The target is a chemotaxis phosphatase CheX-like domain-containing protein from Actinomycetota. Its binding site is mostly helical, with an adjoining strand and loops, and combines hydrophobic side chains, acidic groups and exposed backbone. The binder is a helical miniprotein of 83 residues. All structures and effects on binding described here come from computed models and their evaluation, not from measurement.

Target sequence: MTTNPTEDDLKVIAEQVWSSYLDLDGSSPLVPVPAEKHQADVTASVSVTGAWRGHVLVSCSDAASKNVAAALLGIEFDDVAEEDVADALGELANIIGGNVKSLLPEPSALSLPHVHVEGTQGRYPHVTEVCHLDGTWMDESVTVTVLESTTDLAGASA

Starting binder sequence: SLEARITKALFEAVFPEVRSIRRQVKQLEKAGRLTDDDKRRIDRFLGSYKALLHLYQNGKATIPTLGEMSEYIAYMQRFLDAR

This is the structural model for those sequences.
Amino acid sequence: MTTNPTEDDLKVIAEQVWSSYLDLDGSSPLVPVPAEKHQADVTASVSVTGAWRGHVLVSCSDAASKNVAAALLGIEFDDVAEEDVADALGELANIIGGNVKSLLPEPSALSLPHVHVEGTQGRYPHVTEVCHLDGTWMDESVTVTVLESTTDLAGASA
Amino acid sequence: SLEARITKALFEAVFPEVRSIRRQVKQLEKAGRLTDDDKRRIDRFLGSYKALLHLYQNGKATIPTLGEMSEYIAYMQRFLDAR
């Protein structure tokens, strides 16, 4: 269990997270196939440090981000504000990140989450993609991505 | 571990209660029923919950800490019901 997580690991994690937090009645599960339109309008991320270093990213369309906020916070879709989206996506990244961390070498620690609108922040120099899951939820795009830091390149580039 | 399974179950019991509080807060905000002092009190509560979530995801949440959050939840439910 010291190897990197796989796409199949992400499928299991996503199924558990959705059933526990986002799809409580089971009527709208996350489907582990790419949406017709792949959109990453908003990204929430957490960093992992310690024996393993990298990032876990949750990206989705704008509409999916509002669906996450409505479902996770228990509020009406029409009542969702931008701050609710940031709060909910940060919480979701923390939850998914914790499940991913459980598969990673110990000791390791999660950072607090960061939420970015696409094109403002969230570029990750000096990383290699480990795996990702492209999913569809309520006809909207949701993606989970695991990035590993390339420590020696970061130090050399400075 | 057994402790990890117990804390997971306890956190899963906490989550829907915080979710209910968040819904109630949104409804009170829409109704204009929250003062600035009320909002500061709510922010402190949500900050404590976020700190607990961070501890939990790092494997550091304890049974007493989850019990303290349950008591804080009960207080917040009474506080919001009085608004």
């Amino acid at each position: 269990m010291t190897t990197n997580p796989t796409e199949d690991d992400l499928k299991v994690i996503a199924e558990q997270v959705w059933s526990s937090y986002l799809d409580l009645d089971g009527s709208s599960p996350l489907v582990p196939v790419p949406a017709e339109k792949h959109q990453a309008d908003v990204t929430a991320s957490v960093s992992v440090t310690g024996a393993w270093r990298g990032h876990v990213l949750v990206s989705c369309s704008d509409a999916a981000s509002k669906n996450v906020a409505a479902a996770l916070l228990g509020i009406e879709f029409d009542d969702v504000a931008e701050e609710d989206v940031a709060d909910a996506l940060g919480e979701l990244a923390n939850i998914i990140g914790g499940n991913v961390k459980s598969l990673l070498p110990e000791p390791s620690a999660l950072s607090l989450p960061h939420v970015h609108v696409e094109g403002t922040q969230g570029r990750y120099p000096h990383v290699t993609e480990v795996c990702h899951l492209d999913g569809t939820w309520m006809d909207e795009s949701v993606t989970v991505t695991v990035l590993e830091s390339t420590t020696d390149l970061a130090g050399a580039s400075a | 571990s057994l402790e990890a399974r117990i804390t997971k179950a306890l956190f899963e019991a906490v989550f829907p209660e915080v979710r209910s509080i968040r819904r109630q807060v949104k409804q009170l905000e829409k109704a204009g029923r929250l003062t600035d002092d009320d909002k500061r009190r709510i922010d402190r509560f949500l900050g404590s919950y976020k700190a607990l979530l961070h501890l939990y995801q790092n494997g550091k949440a304890t049974i007493p800490t989850l019990g303290e959050m349950s008591e804080y939840i009960a207080y917040m439910q009474r506080f919001l019901d009085a608004r």

The binder's first helix runs from target Y21 past the loop around G74 to the acidic D79 and D84. Its second helix meets the target helix bearing E91 and N94, and the stretch from L110 to L112. Each variant edits the running best, initially the starting design, and is compared with it.

F11I/F15I/R22H alters the first helix. Both phenylalanines lie against target Y21, F15 also touches target L72, and R22 rests on target L73 while forming salt bridges with D87 and E91. The variant is a much poorer predicted binder and has no reliable pose. Isoleucine lacks a ring's broad face and histidine is short and mostly neutral, so both packing and charge pairing may suffer.

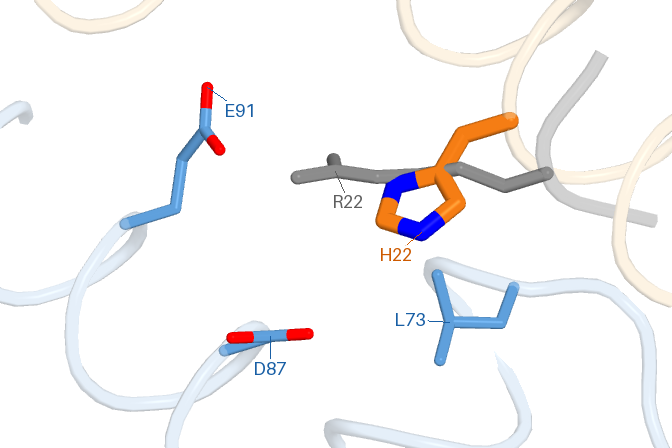
R22H is shown near target L73, D87 and E91, with the old side chain gray, the new one orange and target residues blue, as in all the close-ups. Throughout, dashed lines are the polar contacts of just the one model drawn; the text goes by what most predictions agree on, which may be fewer bonds.

In R23W/K26F, aromatics replace an arginine that hydrogen-bonds to the target's G74 backbone and a lysine that lies along target I75 and D79 and pairs with D84. Predicted affinity is far lower. The model cannot place the binder with confidence, plausibly because bulky neutral rings suit this acidic edge poorly.

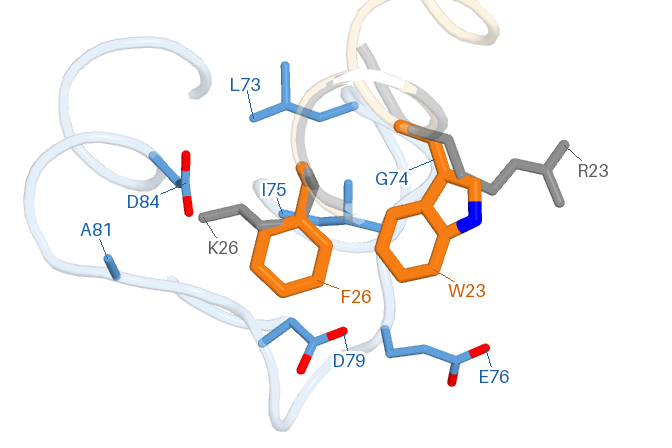
R23W/K26F is laid onto the earlier design's pose beside target G74, I75, D79 and D84.

R19Q/R22A removes R22 together with R19, which touches target L24, L72 and G74 and hydrogen-bonds to the backbone of A71. It scores far below the running best, with no dependable pose. Glutamine may fall short of that backbone, and alanine cannot form salt bridges.

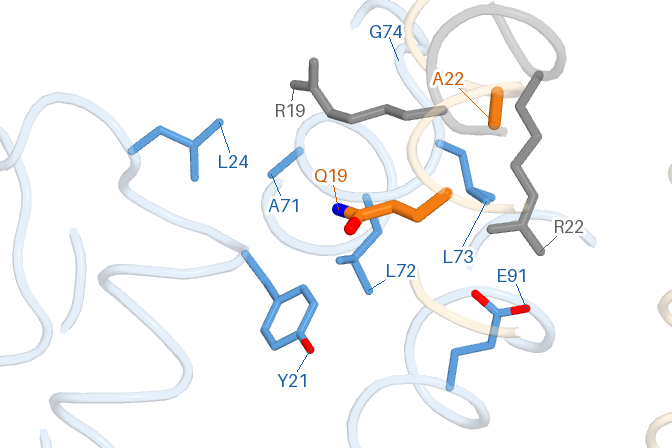
R19Q/R22A is shown with target L24, A71, L72, L73 and E91.

F11A/R19H changes the ring on target Y21 and the arginine bonded to target A71. The pair is predicted to weaken binding greatly. With the pose uncertain, lost packing and lost reach are both possible causes.

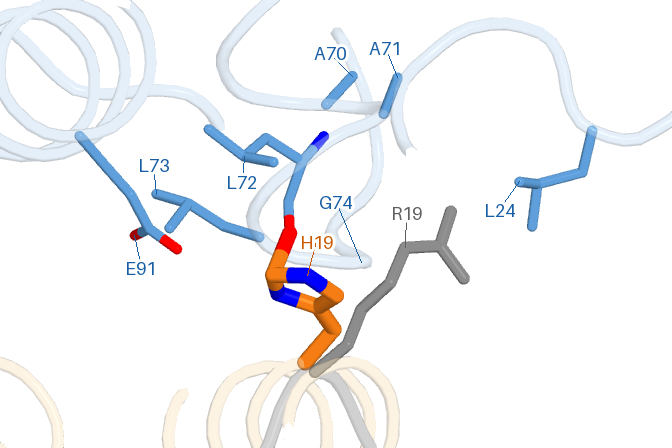
R19H is shown near target L24, A71, L72 and G74.

F15M/R22V puts aliphatic side chains where F15 meets target Y21 and L72 and R22 meets target D87 and E91. Predicted affinity drops sharply, and no trustworthy pose emerges. Valine offers those carboxylates no partner, which may contribute.

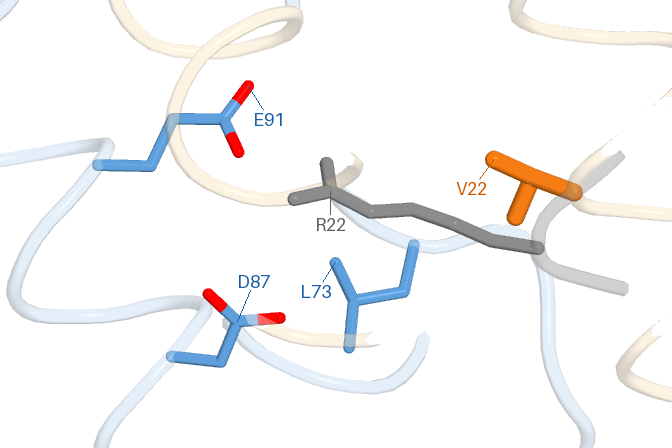
R22V is laid onto the earlier design's pose near target L73, D87 and E91.

F15M/H54R pairs the same methionine with an edit in the second helix, where H54 sits against target S111 and L112. This variant is a poorer predicted binder. M15 keeps target Y21 but loses L72, while R54 keeps only target L112. Flexible chains seem to fill these places less well than rings, though either edit could be responsible.

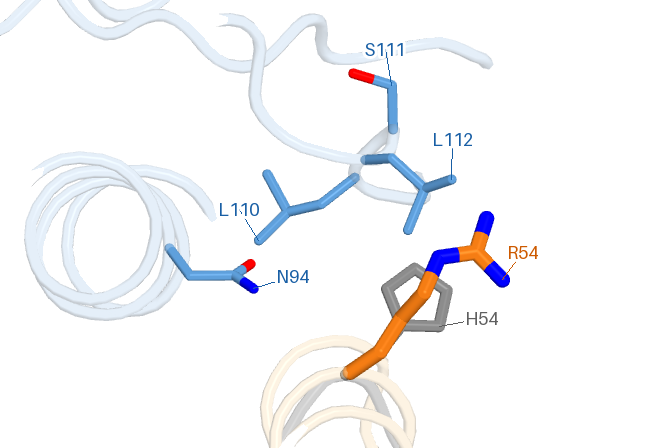
H54R is shown with target N94, L110, S111 and L112.

R19I changes only the arginine that spans target L24, L72 and G74 and bonds to the A71 backbone. It scores far below the running best. I19 touches just target L72, and although binder R23 takes over the bond to A71, binder K26 and K30 lose their packing on target D79. Arginine's length and polar tip thus appear to matter more than hydrophobicity here.

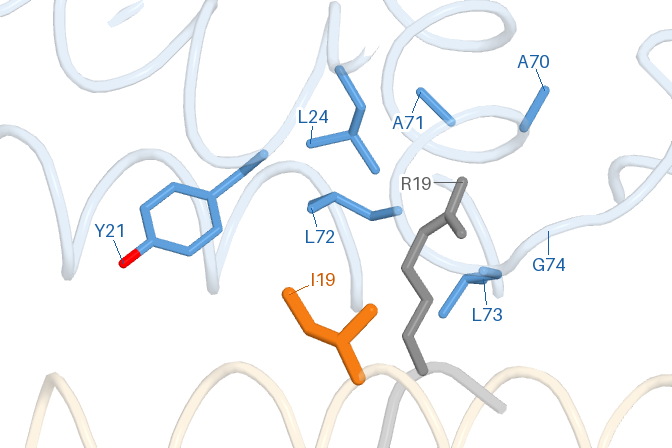
R19I is shown among target L24, A71, L72 and G74.

N58G removes a second-helix side chain that hydrogen-bonds to the target's L110 backbone. Predicted affinity is higher, and the variant becomes the running best. G58 has no persistent side-chain contact to offer, but binder K8 gains a hydrogen bond to target N99, F11 reaches target I95 and F15 reaches target L24. Some second-helix packing is lost, so a small shift of the whole binder may explain the gain.

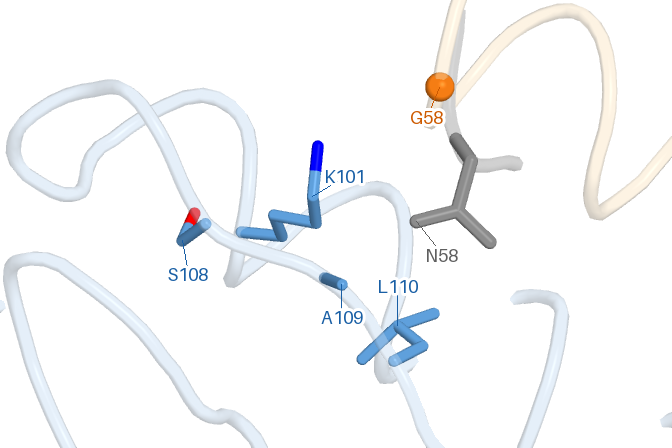
N58G is shown beside target K101, S108, A109 and L110.

R19F/R22N/L53M replaces the arginines bonded to target A71 and E91, plus a leucine now resting on target N94 and I95. The result is a much poorer predicted binder that cannot be placed reliably. Phenylalanine cannot donate R19's hydrogen bond and asparagine lacks R22's charge, while the methionine's role is unknown.

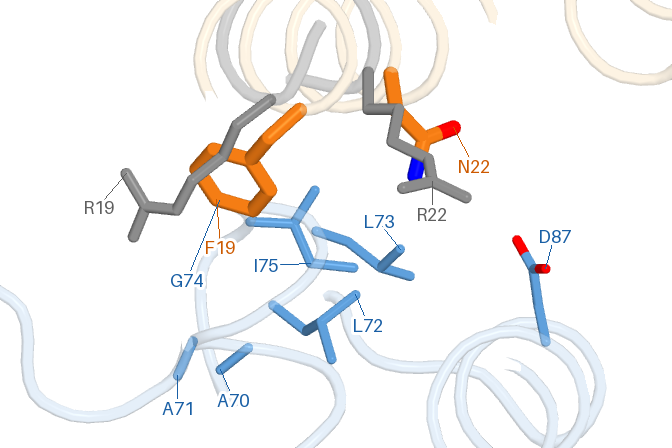
R19F/R22N is laid onto the earlier design's pose near target A71, L72, L73 and D87.

P16L/V25I edits two first-helix residues with no lasting target contact. It scores above the running best and is carried forward. L16 just grazes target L24 and I25 stays out of contact. Elsewhere, binder R19 regains target L72 and H54 bonds to the target's L110 backbone, while the recent contacts of K8, F11 and F15 disappear. Replacing proline may regularize the helix, but the two edits are not separated.

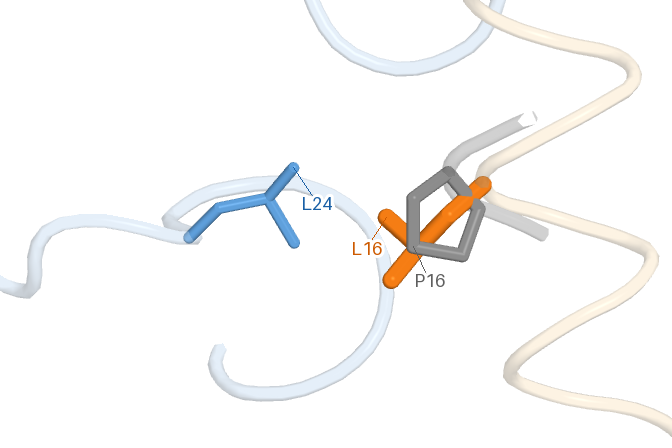
P16L is shown next to target L24.

F11L/F15S/R22H changes the rings on target Y21 and the arginine now paired with target E91 alone. Predicted affinity is much lower, and the pose is unresolved. Serine probably leaves target Y21 and L72 poorly covered, on top of any loss of charge pairing.

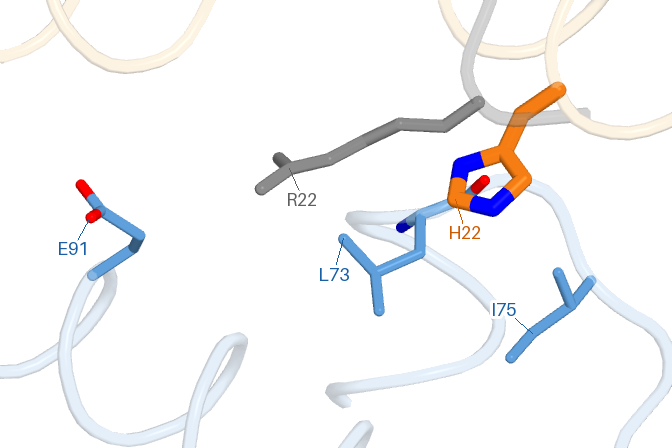
R22H is shown with target L73, I75 and E91.

K26I/Q27H replaces a lysine that touches target I75, bonds to the D79 backbone and pairs with D84, along with a glutamine that makes no regular contact. It is predicted to weaken binding severely. I26 retains only target I75, H27 adds no contact, and binder K30 stops packing on target D79. The missing amine is the likeliest cause.

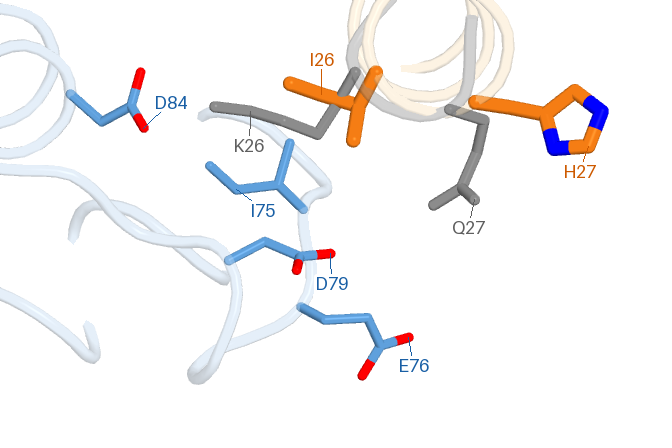
K26I/Q27H is shown near target I75, E76, D79 and D84.

Q57S/G58N/E68A shortens a glutamine lying on target N94, I95 and G98, restores asparagine where glycine's backbone now bonds to target K101, and changes a third-helix glutamate with no target contact. The variant is a better predicted binder and becomes the running best. S57 bonds to the target's N94 backbone, N58 keeps K101 while bonding to and touching target L110, and binder H54 gains a bond to target N94. A68 remains out of contact. Since removing N58 helped earlier, its value may depend on its neighbours, or the other edits may supply the gain.

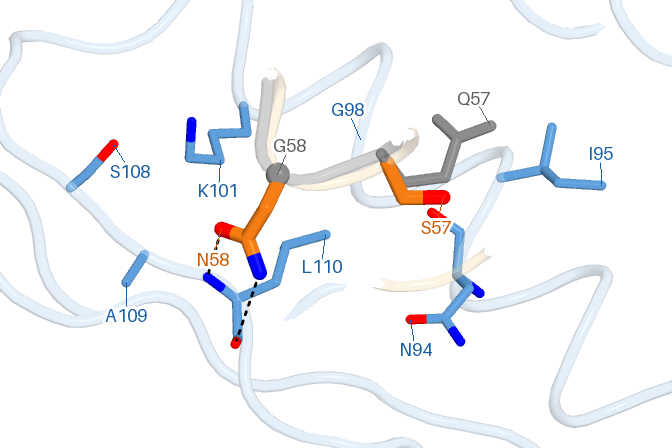
Q57S/G58N is shown with target N94, G98, K101 and L110.

F15Y/L53P adds a hydroxyl to the ring on target Y21 and L72 and replaces the leucine covering target E91, N94 and I95. It scores far below the running best. Y15 keeps its packing and adds hydrogen bonds to target E91 and the L72 backbone, but P53 loses touch with the target. Proline probably disturbs the second helix, masking whatever tyrosine does alone.

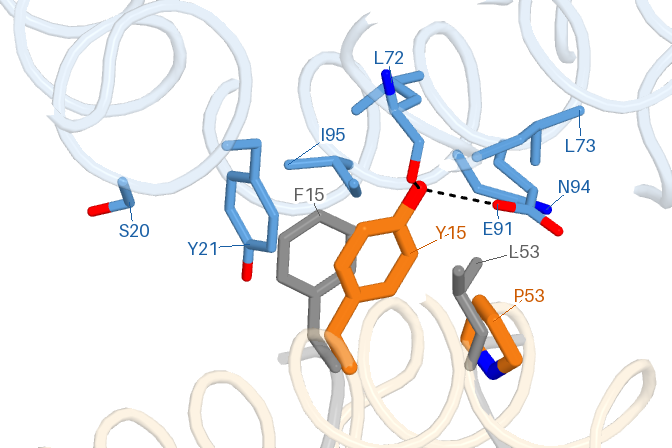
F15Y/L53P is shown among target Y21, L72, E91, N94 and I95.

F11V/R22N/H54Q alters the ring on target Y21, the partner of target E91, and a histidine now bonded to target N94 and L110. Predicted affinity is lower. V11 hardly reaches Y21, N22 keeps target L73 without the salt bridge, and Q54 bonds to the target's L110 and S111 backbone but loses N94. Those backbone bonds may partly offset the losses.

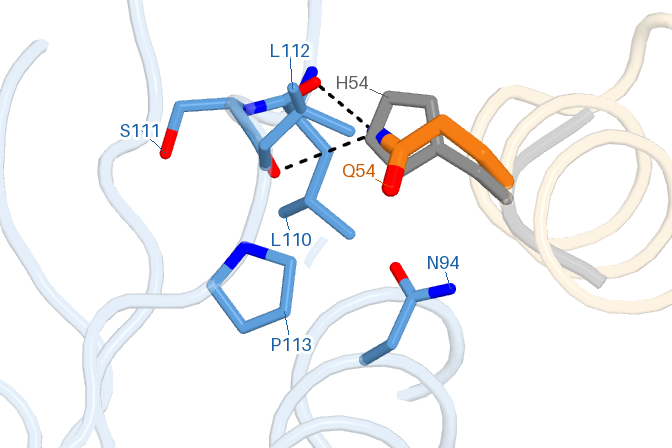
H54Q is shown beside target N94, L110, S111 and L112.

F11M/R19N/R23K changes the contacts with target Y21 and A71, and an arginine that now pairs with target E76 as well as bonding to G74. This is a far poorer predicted binder. M11 only brushes Y21, N19 bonds to the target's L72 backbone but loses L24 and A71, and K23 skims the loop without either polar link. Neither replacement seems to match arginine's reach and spread of hydrogen-bond donors.

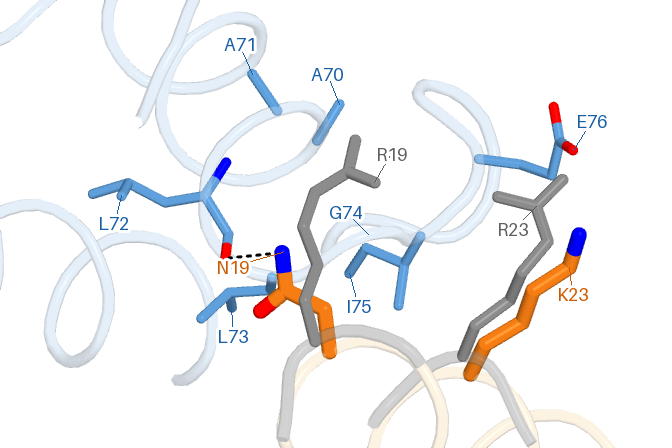
R19N/R23K is shown along target A71, L72, L73, G74 and E76.

The best design overall carries P16L/V25I/Q57S/E68A, with N58 restored. Its modelled interface is confident, and its predicted affinity is far higher than the starting design's.

Final binder sequence: SLEARITKALFEAVFLEVRSIRRQIKQLEKAGRLTDDDKRRIDRFLGSYKALLHLYSNGKATIPTLGAMSEYIAYMQRFLDAR

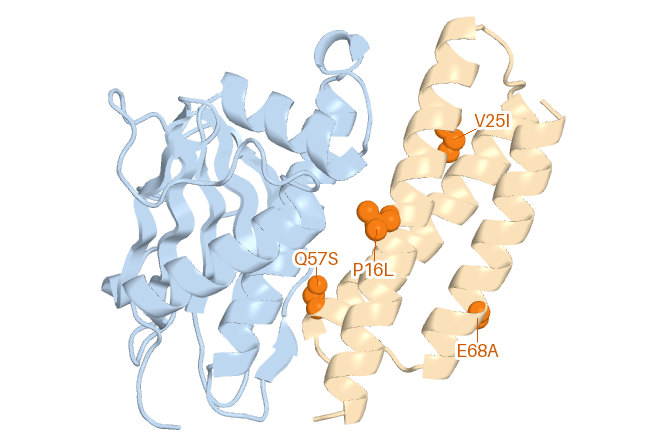
The final complex is shown with the target pale blue, the binder pale orange and side chains that differ from the start as orange spheres.

Against this target, the predictions favor a first helix with aromatic rings at binder positions 11 and 15, covering target Y21 and L72, followed by long basic side chains. R19, the best-supported requirement, reaches the target's A71 backbone, while R22, R23, K26 and K30 pair with target E91, E76, D84 and D79 respectively. On the second helix they favor K50 opposite target D87, leucine at 53 over target I95, and compact polar residues at 54, 57 and 58 that bond to target N94 and the L110 backbone. Leucine at 16 and isoleucine at 25 are favored as a pair. They disfavor shortening or neutralizing the basic residues, replacing the rings with non-aromatic side chains, and proline at 53, although most of this evidence comes from combined edits.